# A nanobody on a class I tRNA ligase family protein: side chains at the interface

## How the starting design sits

The target is a class I tRNA ligase family protein from Selenomonadaceae, possibly one domain of a longer chain. The poses and binding effects described here were all computed; none was measured.

Target sequence: EINLGQDGNFSRDALIQRINSDLANDLGNLLHRTLNMTIKFQDGVLLAPEGESEVDKSLKVDAKETVDFFKKNMQDMQLSATIKKVWAFISRANKYIDETTPWALAKDPAKKQELANVMYNLAESLRVISVLISPFMPVTAGRIWKQLNLPQAFKDVQIEDIESWGGVPAGLKVGEPEQLFPRIEVEKEEAEKPARRQSRRKLPSRRKQRRKKKCRA

Starting nanobody: QVQLQESGGGVVGPGGSLRLACAFSGRIGRGWILAWFRQTPGEERDFVAAIFWSFNITSYGDFVEGRFTITRDNAKNTVNLQMNFLKPEDTADYYCAAIRFGPNLGLAFYWGQGTQVTVSS

In silico complex, binder last:
Amino acid sequence: EINLGQDGNFSRDALIQRINSDLANDLGNLLHRTLNMTIKFQDGVLLAPEGESEVDKSLKVDAKETVDFFKKNMQDMQLSATIKKVWAFISRANKYIDETTPWALAKDPAKKQELANVMYNLAESLRVISVLISPFMPVTAGRIWKQLNLPQAFKDVQIEDIESWGGVPAGLKVGEPEQLFPRIEVEKEEAEKPARRQSRRKLPSRRKQRRKKKCRA
Amino acid sequence: QVQLQESGGGVVGPGGSLRLACAFSGRIGRGWILAWFRQTPGEERDFVAAIFWSFNITSYGDFVEGRFTITRDNAKNTVNLQMNFLKPEDTADYYCAAIRFGPNLGLAFYWGQGTQVTVSS
């Protein structure tokens, strides 16, 4: 009943399938690992970064490419492509943890600055991600913002705030970790679709069709 | 619940202008898109314009060709469509929509009653 045309527009199946499993796992994992390691290794404090490795540069390039892609493709209502690009960056940030091995850095006092850089870059990645997902998942974005303990009010954030790397204040103490996606949210999504029943009676809008069912954790 | 009420439709000559307004109520904010669609009898609804609440990103259907402008007025709780250089093929029922991303990023649509625009020669 919802029909906007053929390309580049709204598609219920593609969006729902892509979001349910891969997104919850990857984003929740990134936040959980970042907060817990910052608390465990640095008393919850994001220390000032100094210098950068080639892997750090690679992460920052991917972030910039993701922001640029978001800005272009949101104007074209390419919602599925934009969401996919943001989650590719989330996956990249998770990989960055495995590449930099913060647990190994934490064991070596001579590597304290390298650890500080990694933890800062992870928090900064989450700041960027929070802003980019806010048009789609504002509650989740707000939860990330709160758990990072960022001082700017989330309602005042603009896309321009993430065009430059380094928006997390040095010395910031992260907040209390919480589950980002409570276990029962997938099942309750079906119960909350009464708004969708209204749409079906009156209808439609445009979305791009994407791949079927995503994996679940 | 979200409620939408369109106004500003009417009859206008080719090349004329109209301004549609959609008053909305309910909790609309981040996670929402406000949009205009149009429908001619026997046809599916066509996308006209949208504005994302976040960052006020706007999008337009190809047929708009720069002639229409969507804006949001937070003080009045309205989303407006300024339509310039109207053509007979713009004749349609125009519908306001509020579109919400749910927790699973499924879309929920809330529709107004529509307002008729007639461009007659």

Residues are numbered sequentially along each chain, not by an antibody scheme.

The starting nanobody sat on a largely nonpolar surface made of helices and nearby loops. From CDR2, Phe52 lay against target Met74, Met77 and Leu79, Ile57 against Phe70, Met74 and Gln75, and Phe55 against Val131, Pro135, Gln158 and Ile159. Ser59 added a side-chain hydrogen bond to the backbone of Gln75. CDR3 supplied Ile99 and Leu107 against Phe10, Phe101 against Leu79 and Phe136, Leu105 against Ile19, Phe136 and Met137, and Phe109 against Ile2 and Ser199. In CDR1, Ile33 met Phe10 and Arg30 met Pro138 and Phe154. This design was the first reference.

## CDR1 and the middle of CDR3

The first variant carried I33P. Ile33, in CDR1, had rested its branched nonpolar side chain on target Phe10. The variant was predicted to bind much more weakly, so the reference stayed unchanged. The model settled on no reliable placement for Pro33, leaving no new contacts to read. Proline restricts the backbone, which may have disturbed the loop.

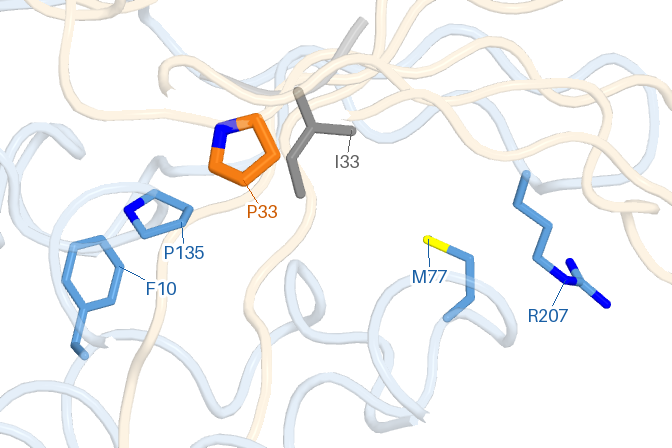
Close-up of I33P with target residues Phe10, Met77, Pro135 and Arg207; the old side chain is gray, the new one orange and the target's residues blue. Each close-up shows one of several predicted models, with close polar atoms joined by dashes; only those that persist from model to model count as bonds in the text.

The next variant carried F101M. Phe101, in the middle of CDR3, had lain against target Leu79 and Phe136. Predicted binding was weaker than the reference, which was kept. Met101 met Pro135 instead, and the pose shifted: Phe55 lost Ile159, Ile99 lost Phe10 and Leu105 lost Ile19. Methionine is nonpolar but not aromatic, and it probably replaced the phenyl ring poorly here.

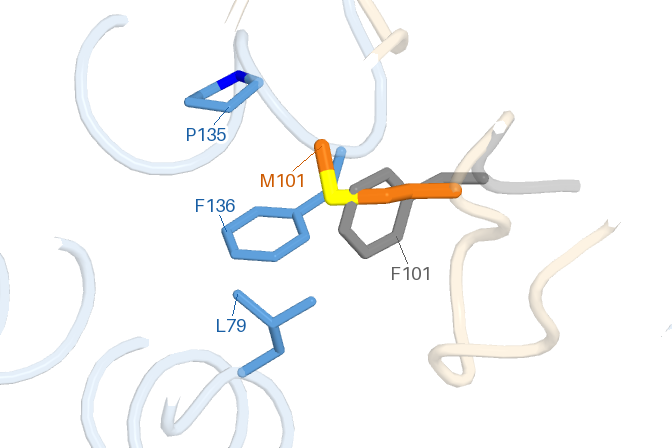
Close-up of F101M, with the old binder laid onto the new pose, showing target residues Leu79, Pro135 and Phe136.

## CDR2 and CDR3 changed together

A four-mutation variant, G31P/A50R/S54N/G106Y, followed. Gly31 had only brushed Ser134, Pro135 and Pro138, Ala50 had grazed Met77, Ser54 had rested on Pro135, and Gly106 had come near Ile16. This variant was expected to be a much weaker binder, and none of its mutations was kept. Arg50 did gain a side-chain hydrogen bond to the backbone of Gln75 while touching Met77, and Tyr106 reached Arg12. Pro31 found no lasting contact, however, and Asn54 left Pro135 for a glancing position near Val157 and Gln158. Elsewhere, Arg30 lost Pro138, Phe52 lost Leu79 and Phe55 lost Gln158. These nonpolar losses may have outweighed the new polar contact, but the mutations cannot be separated.

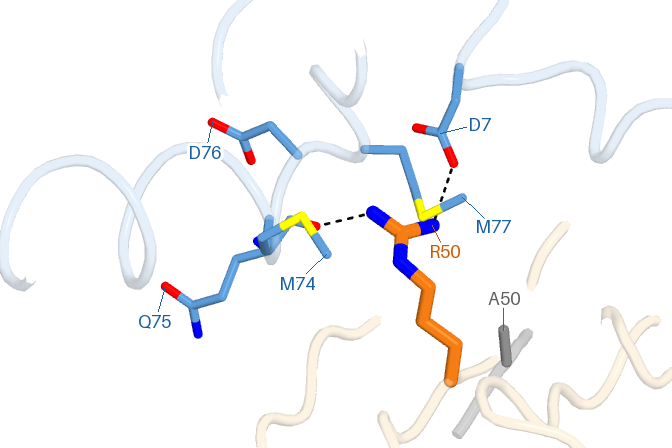
Close-up of A50R with target residues Asp7, Met74, Gln75, Asp76 and Met77.

T58W/F109N came next. Thr58, in CDR2, had made slight contact with Gln75, while Phe109, late in CDR3, had covered Ile2 and Ser199. Predicted binding was far weaker, and the reference stood. Neither new side chain could be placed with confidence. Asparagine is polar and smaller than phenylalanine, so it may have suited Ile2 poorly, though the bulky Trp58 could equally have contributed.

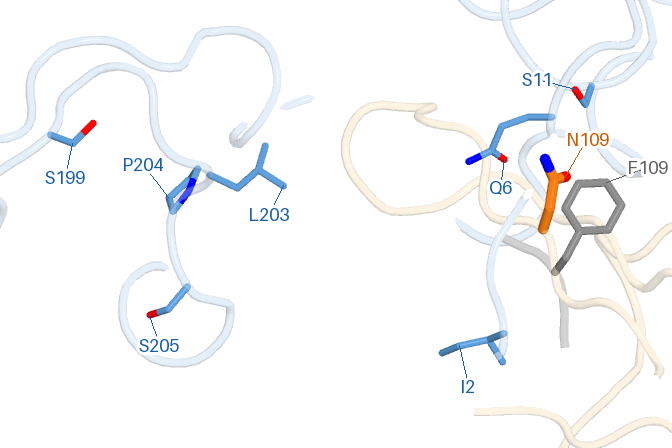
Close-up of F109N with target residues Ile2, Gln6, Ser11, Ser199, Leu203, Pro204 and Ser205.

The following variant combined F55L/P103K/F109H/Y110L. Phe55 had spanned Val131, Pro135, Gln158 and Ile159, and Phe109 had covered Ile2 and Ser199. Pro103 had no steady partner, and Tyr110 only skimmed Ala195. The variant was predicted to bind more weakly, and the reference was unchanged. Leu55 kept Pro135 and Gln158 and added Phe70, but lost Val131 and Ile159. His109 moved to Leu4, Lys103 came near Asn20, and Leu110 touched nothing steadily. Ala50 gained Met77 as Ile99 lost Phe10. The smaller, non-aromatic Leu55 may have covered less of its patch, but the combination hides its share.

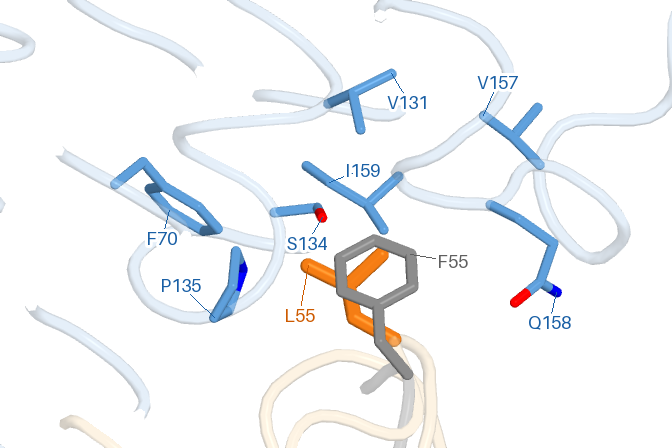
Close-up of F55L with target residues Phe70, Val131, Ser134, Pro135, Val157, Gln158 and Ile159.

I33V/F55A/L107W/F109N changed four contact residues at once. Ile33 and Leu107 had both met Phe10, Phe55 had held its patch around Pro135, and Phe109 had rested on Ile2 and Ser199. The variant was expected to be a much weaker binder and was set aside. No trustworthy placement emerged for any of the four new side chains. Ala55 removed most of a large aromatic group, a likely but unproven contributor.

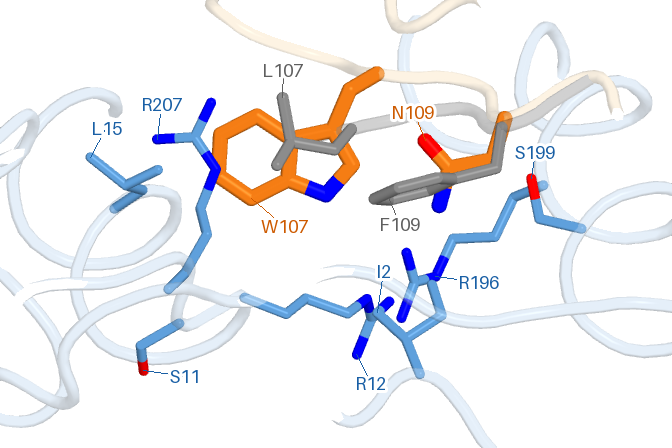
Close-up of F109N and L107W, with the variant laid onto the earlier design's pose, showing target residues Ile2, Ser11, Arg12, Leu15, Arg196, Ser199 and Arg207.

## Phe52 in CDR2

Next came the single mutation F52S. Phe52 had filled the space beside target Met74, Met77 and Leu79. Predicted binding fell sharply, and phenylalanine stayed in the reference. The model gave Ser52 no dependable position. Serine is small and polar, so it probably could not replace the nonpolar surface that phenylalanine offered those three residues.

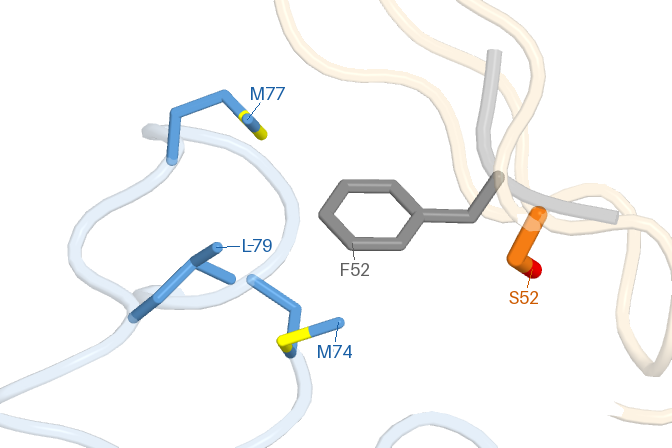
Close-up of F52S with target residues Met74, Met77 and Leu79.

## The CDR3 flank and position 54

N104Q/A108L altered two CDR3 positions. Asn104 had brushed Leu15, Ile16, Ile19 and Asn20, and Ala108 had come close to Arg196 and Ser199. This variant was predicted to bind more tightly and became the new reference, carrying both mutations forward. Gln104 made only light contact with Ile16, Gln17 and Asn20, and Leu108 had no steady partner. The pose shifted so that Leu107 gained Leu79 while Ile99 lost Phe10. These modest changes do not clearly explain the gain.

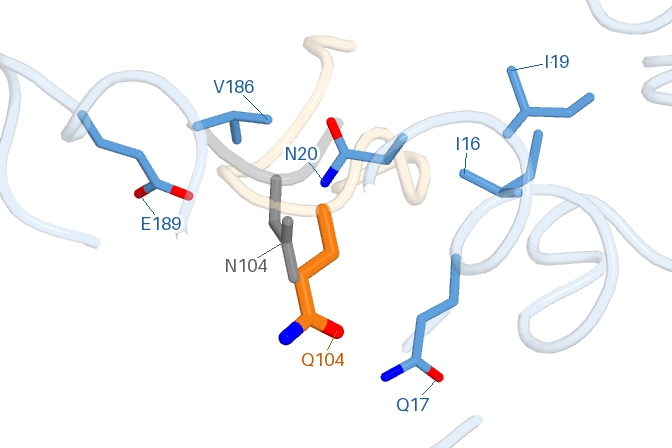
Close-up of N104Q with target residues Ile16, Gln17, Ile19, Asn20, Val186 and Glu189.

On that reference, S54A was tried alone. Ser54, in CDR2, had rested on Pro135. The variant was expected to be a stronger binder and became the reference. Ala54 still met Pro135, with a slight shift in the overall pose. Swapping a hydroxyl for a plain methyl group probably suited the nonpolar proline better.

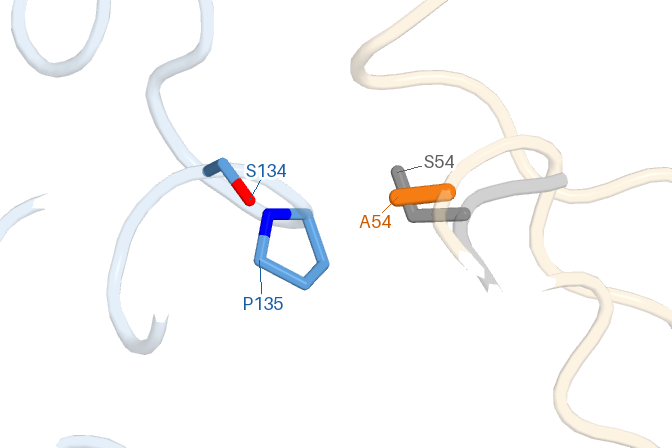
Close-up of S54A with target residues Ser134 and Pro135.

Q104N/G106E/L108E/Y110I then changed the CDR3 flank again, returning position 104 to its starting asparagine. In the reference, Gln104 had formed a hydrogen bond with Gln17 and touched Arg200, Leu108 had also lain on Arg200, Gly106 had brushed it, and Tyr110 had no steady contact. Predicted binding was stronger, and all four mutations were carried forward. Asn104 only grazed Ile16 and Ile19, while Glu106, Glu108 and Ile110 held no lasting contacts. Arg30, in CDR1, gained a side-chain hydrogen bond to the backbone of Lys155. The two new negative charges may have been favored near the target's arginines, but no single mutation can be credited.

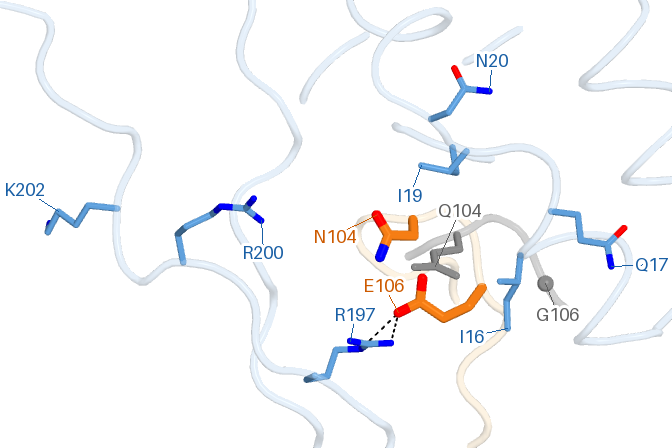
Close-up of Q104N and G106E with target residues Ile16, Gln17, Ile19, Asn20, Arg197, Arg200 and Lys202.

## Phe55 and the CDR1 edge

F55M/T58H/F101V/L107G was built on this new reference. Phe55 now touched Phe70, Val131, Pro135, Gln158 and Ile159; Thr58 brushed Gln75; Phe101 lay on Leu79 and Phe136; and Leu107 met Phe10 and Leu79. The variant was predicted to bind far more weakly, so the reference was retained. Met55 lost Val131 and Gln158, Val101 moved to Phe10, Gly107 only skimmed Asn9 and Phe10, and His58 still just brushed Gln75. New contacts included a hydrogen bond from the backbone of Ala54 to Gln158, Pro103 against Met137 and Glu106 against Arg12. Against these, Arg30 lost its bond to Lys155, Phe47 lost Met77 and Ala54 lost Pro135. The combined loss of nonpolar bulk is a plausible cause.

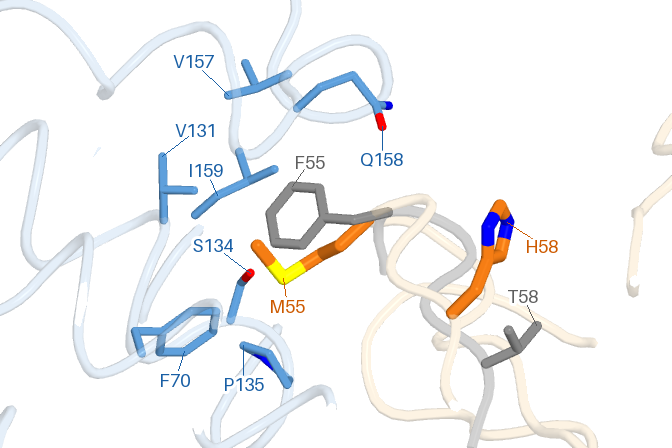
Close-up of F55M and T58H with target residues Phe70, Val131, Ser134, Pro135, Val157, Gln158 and Ile159.

G31I/R100N/E108D/F109L followed. Gly31 had glanced against Ser134, Pro135 and Pro138, Phe109 had rested on Ile2, and Arg100 and Glu108 had made no steady contact. Predicted binding was much weaker, and the reference did not change. None of the new side chains could be positioned reliably, so the contacts do not show which mutation mattered.

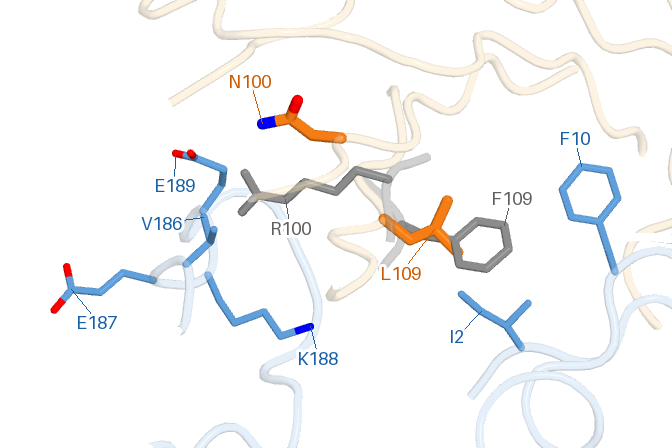
Close-up of F109L and R100N, with the variant laid onto the earlier design's pose, showing target residues Ile2, Phe10, Val186, Glu187, Lys188 and Glu189.

## Ile57 in CDR2

I57E tested one position by itself. Ile57 had lain against Phe70, Met74 and Gln75. The variant was expected to be a far weaker binder, and isoleucine remained. Glu57 made only passing contact with Gln75 and Ile159 in a shifted pose. A negatively charged side chain was probably a poor match for a patch containing Phe70 and Met74.

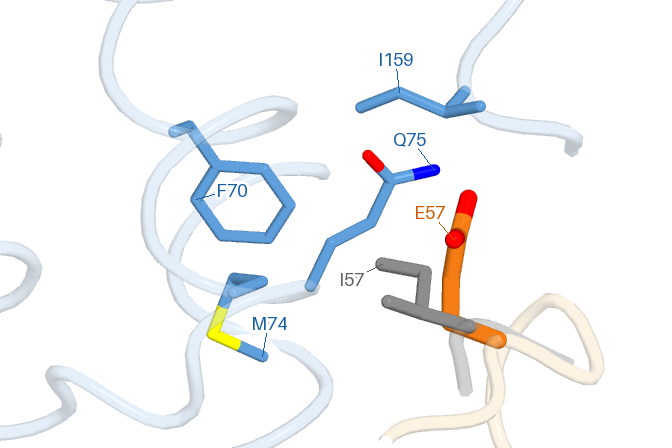
Close-up of I57E with target residues Phe70, Met74, Gln75 and Ile159.

## CDR3 with its neighbors

The next variant was G31L/I99N/P103M/E106D. Gly31 had sat lightly by Ser134, Pro135 and Pro138, Ile99 had rested on Phe10, Pro103 had brushed Ile184 and Val186, and Glu106 had no steady partner. It was predicted to bind much more weakly, leaving the reference in place. No new side chain had a dependable position. Polar Asn99 may have suited Phe10 less well than isoleucine, although the other mutations could also have played a part.

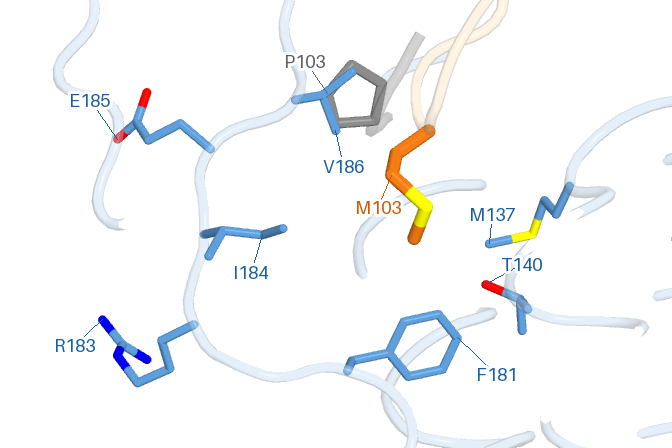
Close-up of P103M with target residues Met137, Thr140, Phe181, Arg183, Ile184, Glu185 and Val186.

F55I/E106S/E108Y/F109Y changed Phe55, with its broad patch around Pro135, and Phe109, which rested on Ile2, along with two glutamates lacking steady contacts. Predicted binding was again far weaker, and the reference held. Ile55 kept only Phe70 and Pro135. Tyr109 gained a side-chain hydrogen bond to the backbone of Ile2, while Ser106 and Tyr108 made no lasting contacts. Arg30 lost its bond to Lys155, and Ala54 lost Pro135. Reduced coverage by the smaller Ile55 may have contributed.

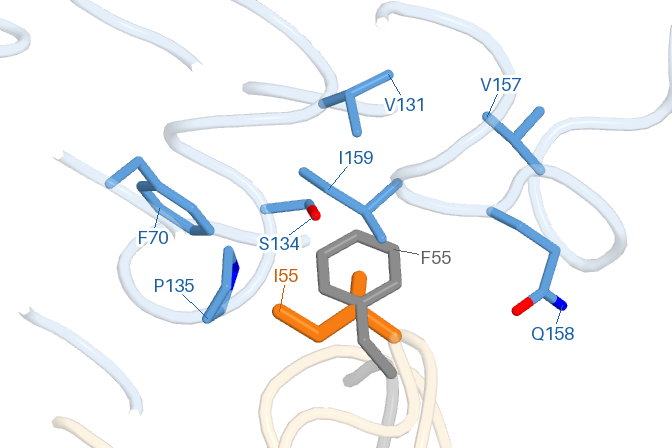
Close-up of F55I with target residues Phe70, Val131, Ser134, Pro135, Val157, Gln158 and Ile159.

P103A was then tested alone. Pro103 had only brushed Ile184 and Val186. Predicted binding was essentially unchanged, and the mutation was not carried forward. Ala103 sat lightly near Asn20 and Arg183, while Asn104 gained a hydrogen bond to Asn20. Since Pro103 made little contact, its replacement probably had little to lose.

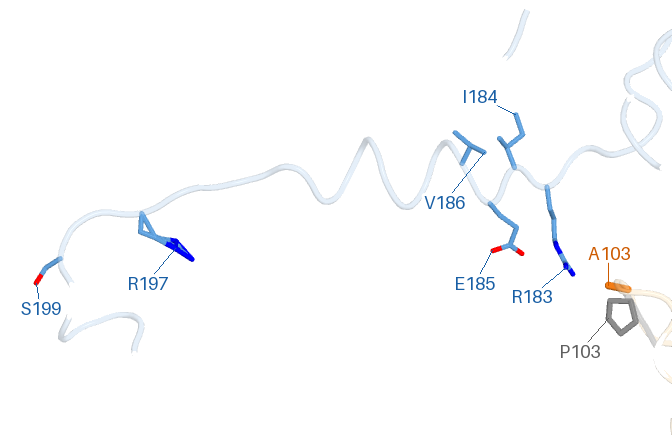
Close-up of P103A with target residues Arg183, Ile184, Glu185, Val186, Arg197 and Ser199.

## The final interface and what this target wants

The best design was therefore the reference set by Q104N/G106E/L108E/Y110I. Relative to the start, it carried S54A/G106E/A108E/Y110I and was predicted to bind far more tightly.

Final nanobody: QVQLQESGGGVVGPGGSLRLACAFSGRIGRGWILAWFRQTPGEERDFVAAIFWAFNITSYGDFVEGRFTITRDNAKNTVNLQMNFLKPEDTADYYCAAIRFGPNLELEFIWGQGTQVTVSS

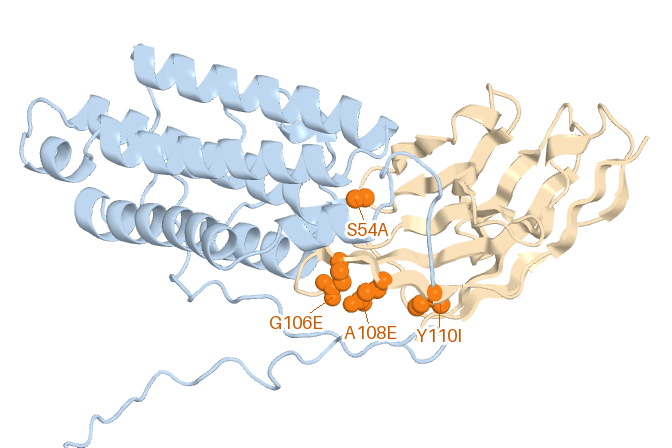
The whole final complex, with the target pale blue, the binder pale orange and the side chains that differ from the start shown as orange spheres.

The predictions favor a binder that covers this target's nonpolar surface with well-filled side chains. The clearest lessons come from single mutations. Position 52 favored phenylalanine over serine beside Met74, Met77 and Leu79. Position 57 favored isoleucine over glutamate beside Phe70 and Met74, position 101 favored phenylalanine over methionine, and position 54 favored alanine over serine against Pro135. Proline was strongly disfavored at position 33.

Position 55 appears to want phenylalanine: leucine, alanine, methionine and isoleucine all appeared in weaker predicted variants, though always with other mutations. The same caution applies to Phe109 near Ile2, and to Ile99 and Leu107 near Phe10, where nonpolar side chains are the safer choice. Gly31 is also best left alone, since every variant that replaced it was predicted to be much weaker.

Polar groups helped complete the modelled interface at its edges. Ser59 bonded to the backbone of Gln75, and Arg30 bonded to Ser134 and to the backbone of Phe154, Lys155 and Val157. Glutamates at 106 and 108 belonged to a favorable combination near a basic stretch, but their separate value is unknown. Position 103 tolerated alanine, making it a more forgiving place for change. What the predictions advise against is placing charge or small polar groups where CDR2 meets the nonpolar patch, or trading away its large side chains for a single new hydrogen bond.